# Substitutions in a minibinder against NADH-quinone oxidoreductase subunit C

The target is NADH-quinone oxidoreductase subunit C from unclassified Bacillota.

Target sequence: MSEERNTEHMEEQGAPKAAAPSPAQQQLVDDLRAALPGLEPAVRSDGWVELNVPRERWLDVAQTLRDDPRLGFDYLSMVSAVDYMEKGFQVVYHLLALLANKKLVVKVDAPERDNPVVPSVVSIWPTANFHEREAWDLMGVRFEGHPNLKRILMREDWVGHPLRKDYVDERPPRERVTRETYYEDLRRSRER

Starting binder sequence: MDEDLSEFLKYEAKYFGRAFGLDEEKFYNALRSAIEYLADDDDDYYLYARIVLHLIRYFFLYRR

A model of the two together, with the target as the first chain:
């Protein structure tokens, strides 16, 4: 059973307390509770509603988030992964319901550090295809069911996942680039 | 531009066309042209697609 990582981090000391949830935010919390039994949505101080979802439920929850008429989250704007070292990874999804102006953050834990995995949601939001490849490329989280999970930012033969906190770059040090050197190199690459 | 990235951009243009009353095809073509202008080669297309779309999301969606 993975340990739930939520937004229980300390609120900034001395910051003004966020206003009470707006009626729209409270309605979204209520709709999430009704549509997704057993989950605990909450309003963050920045106004986003946040939901922690166990990874074994994530694909079913994602389907409900898009299709339930109370919810209608039809746009996935970002997938990111947070590296918690020995506590593993957390995948963070930013979702929008277009015309209803609803915002939701979903967090899914992959608590293992070696070969972390969560379900892919490409079947639900097509933009997940490239977002998931980026997270795998840079952080090493696998997305089970992705149709073509390969590197997208790093070269195909790159070893390792460069945004992991314990990543060590084994390449030889590069010569320091100055502004003059940068623009000359850019010009030469364009002339080829 | 590879087919997967083109389909990604078409999906994004459909979303923003619906959200902001924009001509979907013109918006897609503008996105494509901006990315091809900014990138030196095909390896950078997704990087610049991400940058351009993030700016659009920031100004049209997240600041609301």

All structures and binding effects described here are computed predictions, not experimental findings.

## Helix 1 and the target surface

The first variant puts tyrosine in place of Asp4 and isoleucine in place of Tyr15, both in binder helix 1. The starting design has no reliable placement, so neither has known partners. The variant is inferior by the score and also unplaced, leaving no contacts to explain why. The start remains the parent sequence, the best design so far.

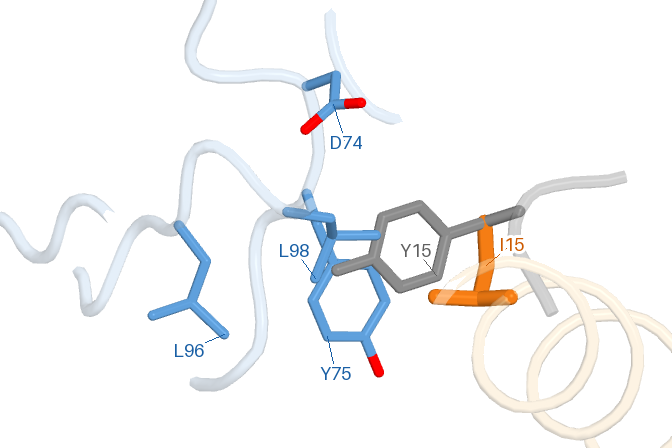
Isoleucine (new, orange) in place of binder Tyr15 (old, gray), with target Asp74, Tyr75 and Leu98 (blue). In every panel, a dashed line is a polar contact in that particular model; the description keeps to bonds found in a majority of the models.

Next the binder takes histidine in place of Tyr15, valine in place of Arg57 in helix 3, and glutamine in place of Arg64 in the terminal loop. By the score this is inferior, again without a dependable structure to interpret.

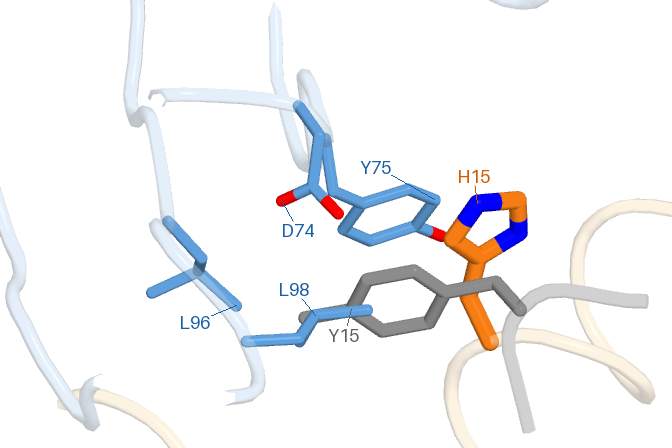
Histidine in place of binder Tyr15, with target Asp74, Tyr75 and Leu98.

Tyrosine in place of Phe8 and valine in place of Tyr11 alter neighbouring turns of helix 1. This variant is superior by the score and becomes the parent sequence. The binder now docks convincingly, Tyr8 against target Thr127 and Phe130, and Val11 against target Pro126. A smaller residue at 11 may let the helices approach, though neither substitution is tested alone.

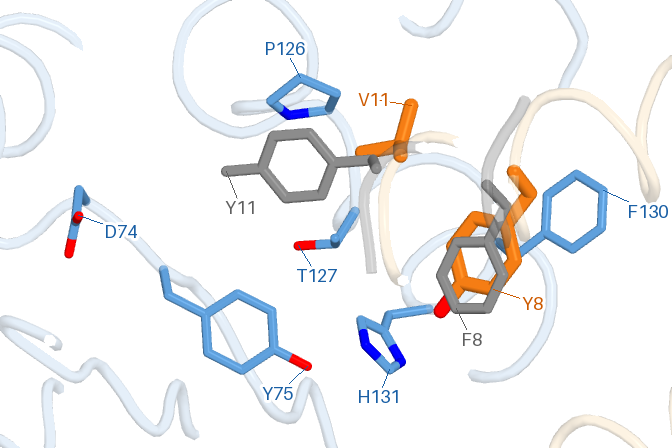
Tyrosine in place of binder Phe8 and valine in place of Tyr11, with target Pro126, Thr127 and Phe130.

## The target's Phe130 helix and Tyr75 strand

The next variant has isoleucine in place of Leu5, glutamine in place of Glu12 and phenylalanine in place of Arg57. Leu5 touches target Phe130, Glu12 and Arg57 both hydrogen-bond to target Tyr75, and Arg57 also bonds to the target's Ser77 backbone. The result is far inferior by the score, with no trustworthy placement. Phenylalanine cannot supply arginine's hydrogen bonds, which may contribute.

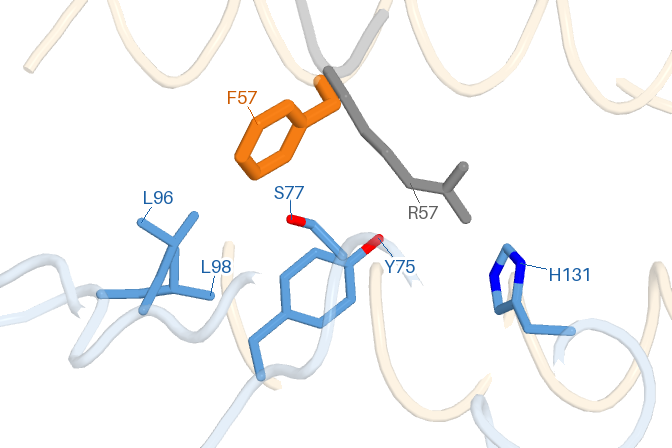
Phenylalanine in place of binder Arg57, with target Tyr75, Ser77 and Leu96.

Phenylalanine in place of Tyr8 and tyrosine in place of Val11 restore the original residues facing target Pro126, Thr127 and Phe130. With them comes tyrosine in place of Ser33, a helix 2 residue without a steady partner. The score ranks this inferior, and docking becomes uncertain again. That suggests the Tyr8 and Val11 pair matters, although position 33 clouds the comparison.

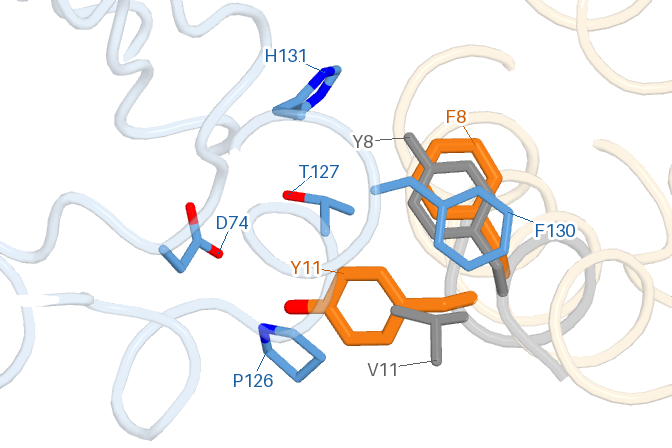
Phenylalanine in place of binder Tyr8 and tyrosine in place of Val11, with target Pro126, Thr127 and Phe130.

## Helix 3 and the target's Glu134 patch

Helix 3 receives glutamate in place of Tyr46, tyrosine in place of Arg50 and isoleucine in place of Arg57. Tyr46 lies against target Phe130, Ile152 and Leu153 and hydrogen-bonds to target Glu134, which also pairs with Arg50; Arg57 bonds to target Tyr75 and Ser77. This variant is inferior by the score and cannot be placed reliably. Removing a positive charge and adding a negative one beside Glu134 is plausibly unfavorable.

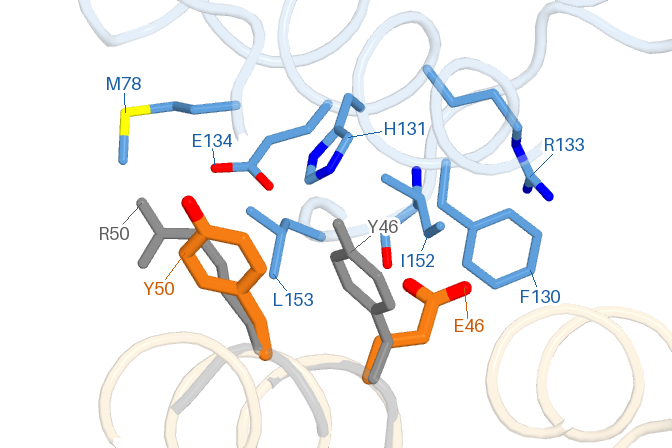
Tyrosine in place of binder Arg50 and glutamate in place of Tyr46, overlaid on the parent pose, with target Glu134, Ile152 and Leu153.

At the same patch, the binder takes tryptophan in place of Tyr46 and lysine in place of Arg50, plus glutamate in place of Tyr58, which has no persistent contact. The combination is superior by the score and is carried forward. Trp46 covers target Ile152 and Leu153, Lys50 keeps the salt bridge, and Glu58 remains unengaged. Helix 1 trades some contacts, with Asp4 gaining a salt bridge to target Arg133. A broader ring on the hydrophobic pair, with the charge beside it preserved, may explain the gain.

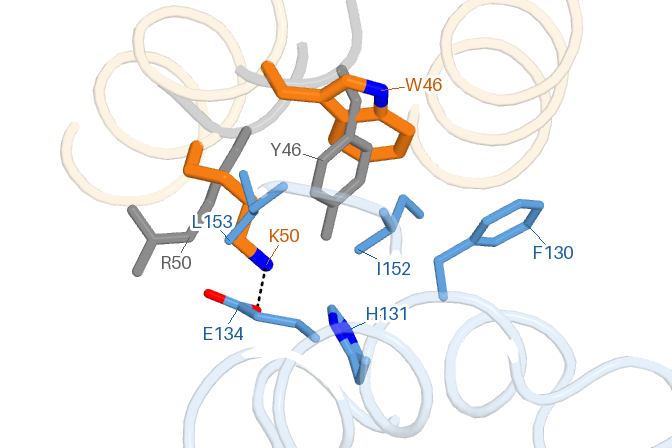
Tryptophan in place of binder Tyr46 and lysine in place of Arg50, with target Glu134, Ile152 and Leu153.

## Polar contacts along helices 1 and 3

Helix 1 now gets arginine in place of Asp4, arginine in place of Glu12 and leucine in place of Ala19. The two acids engage target Arg133 and Tyr75 respectively, while Ala19 grazes target Leu98. By the score the variant is far inferior, and its docking is unresolved. Charge reversal is a likely cause, since position 4 would now repel its former partner.

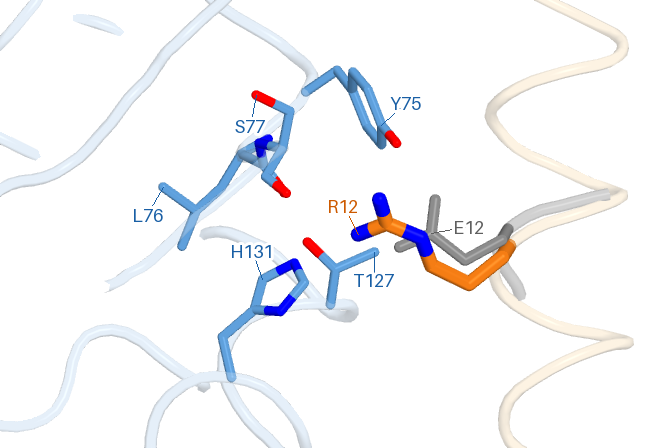
Arginine in place of binder Glu12, overlaid on the parent pose, with target Tyr75 and Thr127.

Threonine in place of Lys50 changes the partner of target Glu134. It comes with histidine in place of Tyr62, which contacts target Trp48, Ser77, Leu96 and Lys103. This pair proves inferior by the score. His62 retains those contacts and adds target His94, but Thr50 only brushes target Glu134 and Leu153, and helix 1 loses some packing. The missing salt bridge seems the likelier cost.

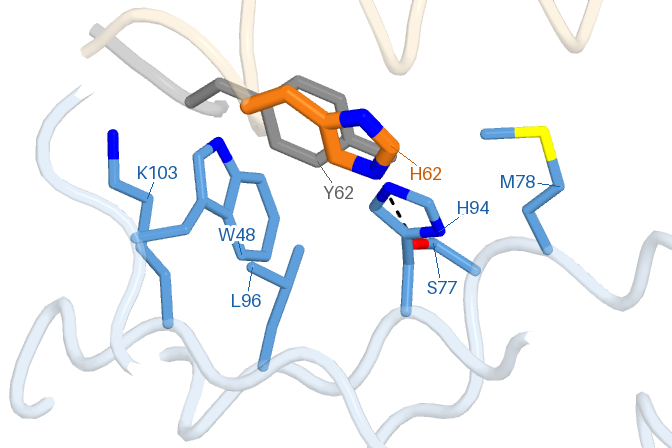
Histidine in place of binder Tyr62, with target Trp48, Ser77, His94 and Leu96.

The following variant carries phenylalanine in place of Tyr15, which rests on target Tyr75, Leu98 and Thr127, and methionine in place of Arg57, which bonds to target Tyr75 and Ser77. It is inferior by the score. The binder shifts, with Phe15 against target Asp74, Tyr75 and Leu98, and Met57 against target Leu96. The new packing apparently fails to repay the lost polar contacts, including binder Arg18's salt bridge to Asp74.

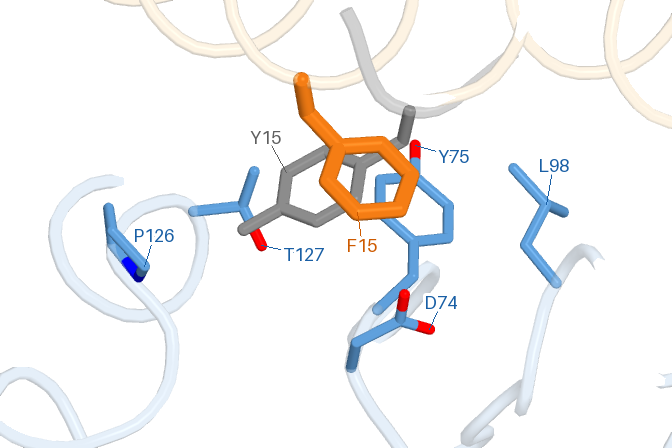
Phenylalanine in place of binder Tyr15, with target Asp74, Tyr75 and Leu98.

Glutamate in place of Arg57 and asparagine in place of Tyr62 change two hydrogen-bond partners of target Ser77. The score finds this variant superior, making it the parent sequence. In a shifted pose, Glu57 hydrogen-bonds to target Tyr75 and Ser77 and lies against target Leu96, while Asn62 has no lasting contact. Position 57 therefore seems to need suitable hydrogen bonds more than a positive charge, and the ring at 62 appears dispensable here.

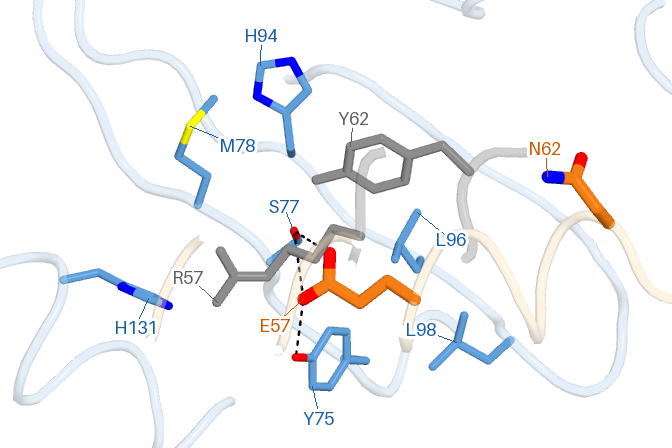
Glutamate in place of binder Arg57 and asparagine in place of Tyr62, with target Tyr75, Ser77 and Leu96.

## The target's Asp74 edge and neighbouring surfaces

Next come asparagine in place of Glu12, which contacts target Tyr75 and Thr127, and lysine in place of Ala19, which now skims target Leu99. The variant is about level by the score, so the parent sequence stays. Asn12 keeps the hydrogen bond to Tyr75 but loses its packing, while Lys19 forms a salt bridge with target Asp74 and leans on Leu99. Gain and loss may cancel.

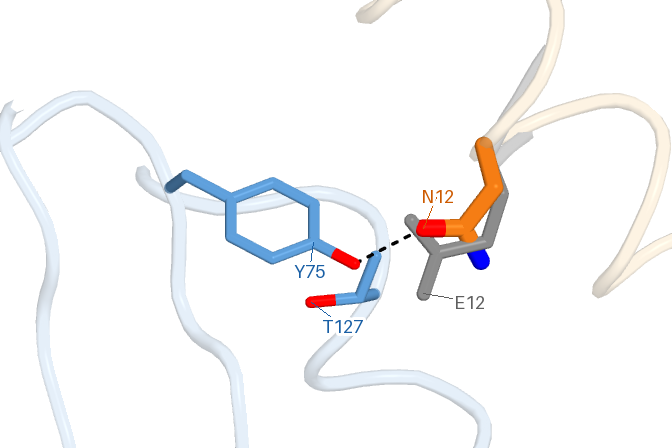
Asparagine in place of binder Glu12, with target Tyr75 and Thr127.

Another variant introduces lysine in place of Tyr8, glutamate in place of Val11 and arginine in place of Tyr48. The first two together cover target Pro126, Thr127, Phe130 and His131; binder Tyr48 has no regular partner. This is far inferior by the score, and no credible complex emerges. Charged groups probably suit this largely nonpolar patch poorly, because burying them means stripping away water.

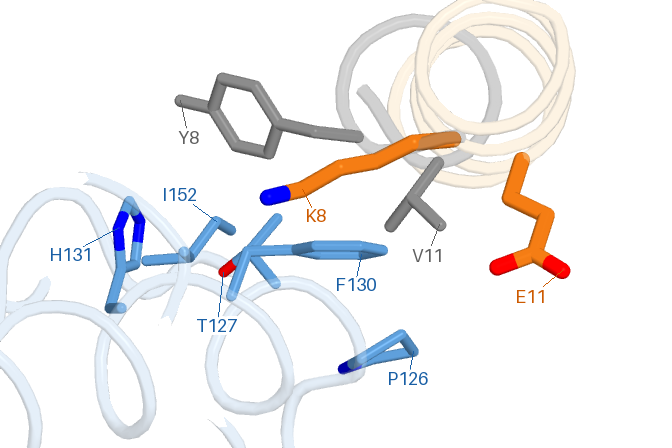
Lysine in place of binder Tyr8 and glutamate in place of Val11, overlaid on the parent pose, with target Pro126, Thr127 and Phe130.

On helix 3, tyrosine in place of Glu57 changes the partner of target Tyr75 and Ser77, and phenylalanine in place of Leu61 changes that of target Leu96, Leu98 and Asn101. By the score, the result is far inferior. Both rings find packing, including on Leu96, but the binder moves and both positions lose their hydrogen bonds. The added bulk may push the helix out of register.

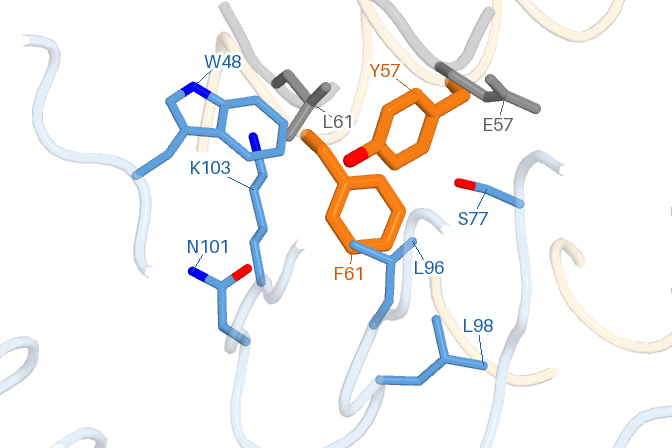
Phenylalanine in place of binder Leu61 and tyrosine in place of Glu57, with the old binder overlaid on the new pose beside target Ser77, Leu96 and Leu98.

Lysine in place of Ala19, beside target Leu99, returns with proline in place of Leu47 and isoleucine in place of Leu53, two helix 3 residues lacking steady target contacts. This variant is superior by the score and is kept. Lys19 again engages target Asp74 and Leu99, Ile53 grazes target Tyr75, and Pro47 stays unengaged. The salt bridge may pay off now that Glu12 is retained, but the helix 3 substitutions could also contribute.

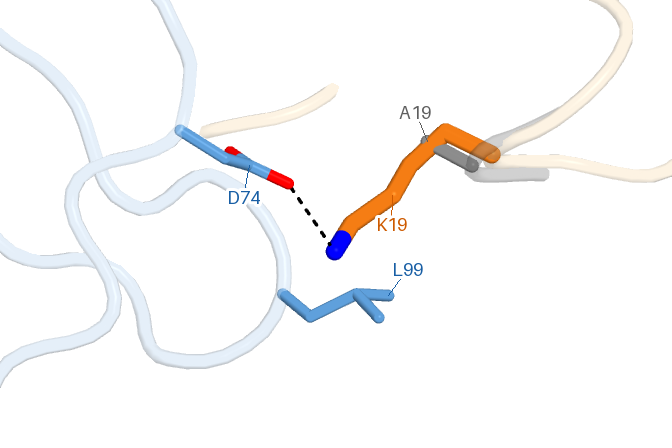
Lysine in place of binder Ala19, with target Asp74 and Leu99.

## The whole interface

That last variant is the best overall, far superior to the start by the score, with a confidently predicted interface.

Final binder sequence: MDEDLSEYLKVEAKYFGRKFGLDEEKFYNALRSAIEYLADDDDDYWPYAKIVIHLIEEFFLNRR

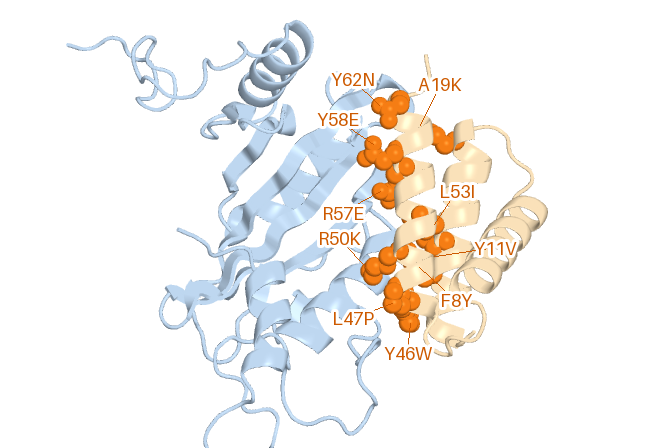
The final complex, with the target pale blue, the binder pale orange and side chains that differ from the start as orange spheres.

The predictions favor an interface carried by binder helices 1 and 3. On helix 1, they favor an aromatic at 8 and a small hydrophobic residue at 11 against the target's Pro126 to His131 stretch, with rings at 15, 16 and 20 around target Leu98. Flanking this packing are an acid at 4 for target Arg133 and lysine at 19 for target Asp74, while Glu12 hydrogen-bonds to target Tyr75.

On helix 3, they favor a large aromatic at 46 over target Ile152 and Leu153, a positive charge at 50 for target Glu134, glutamate at 57 for target Tyr75 and Ser77, and leucine at 61 beside target Leu98.

They disfavor charges at 8 and 11, charge reversal at 4 and 12, an uncharged residue at 50, and hydrophobic or aromatic residues at 57. Because substitutions always come in groups, each of these preferences remains an inference.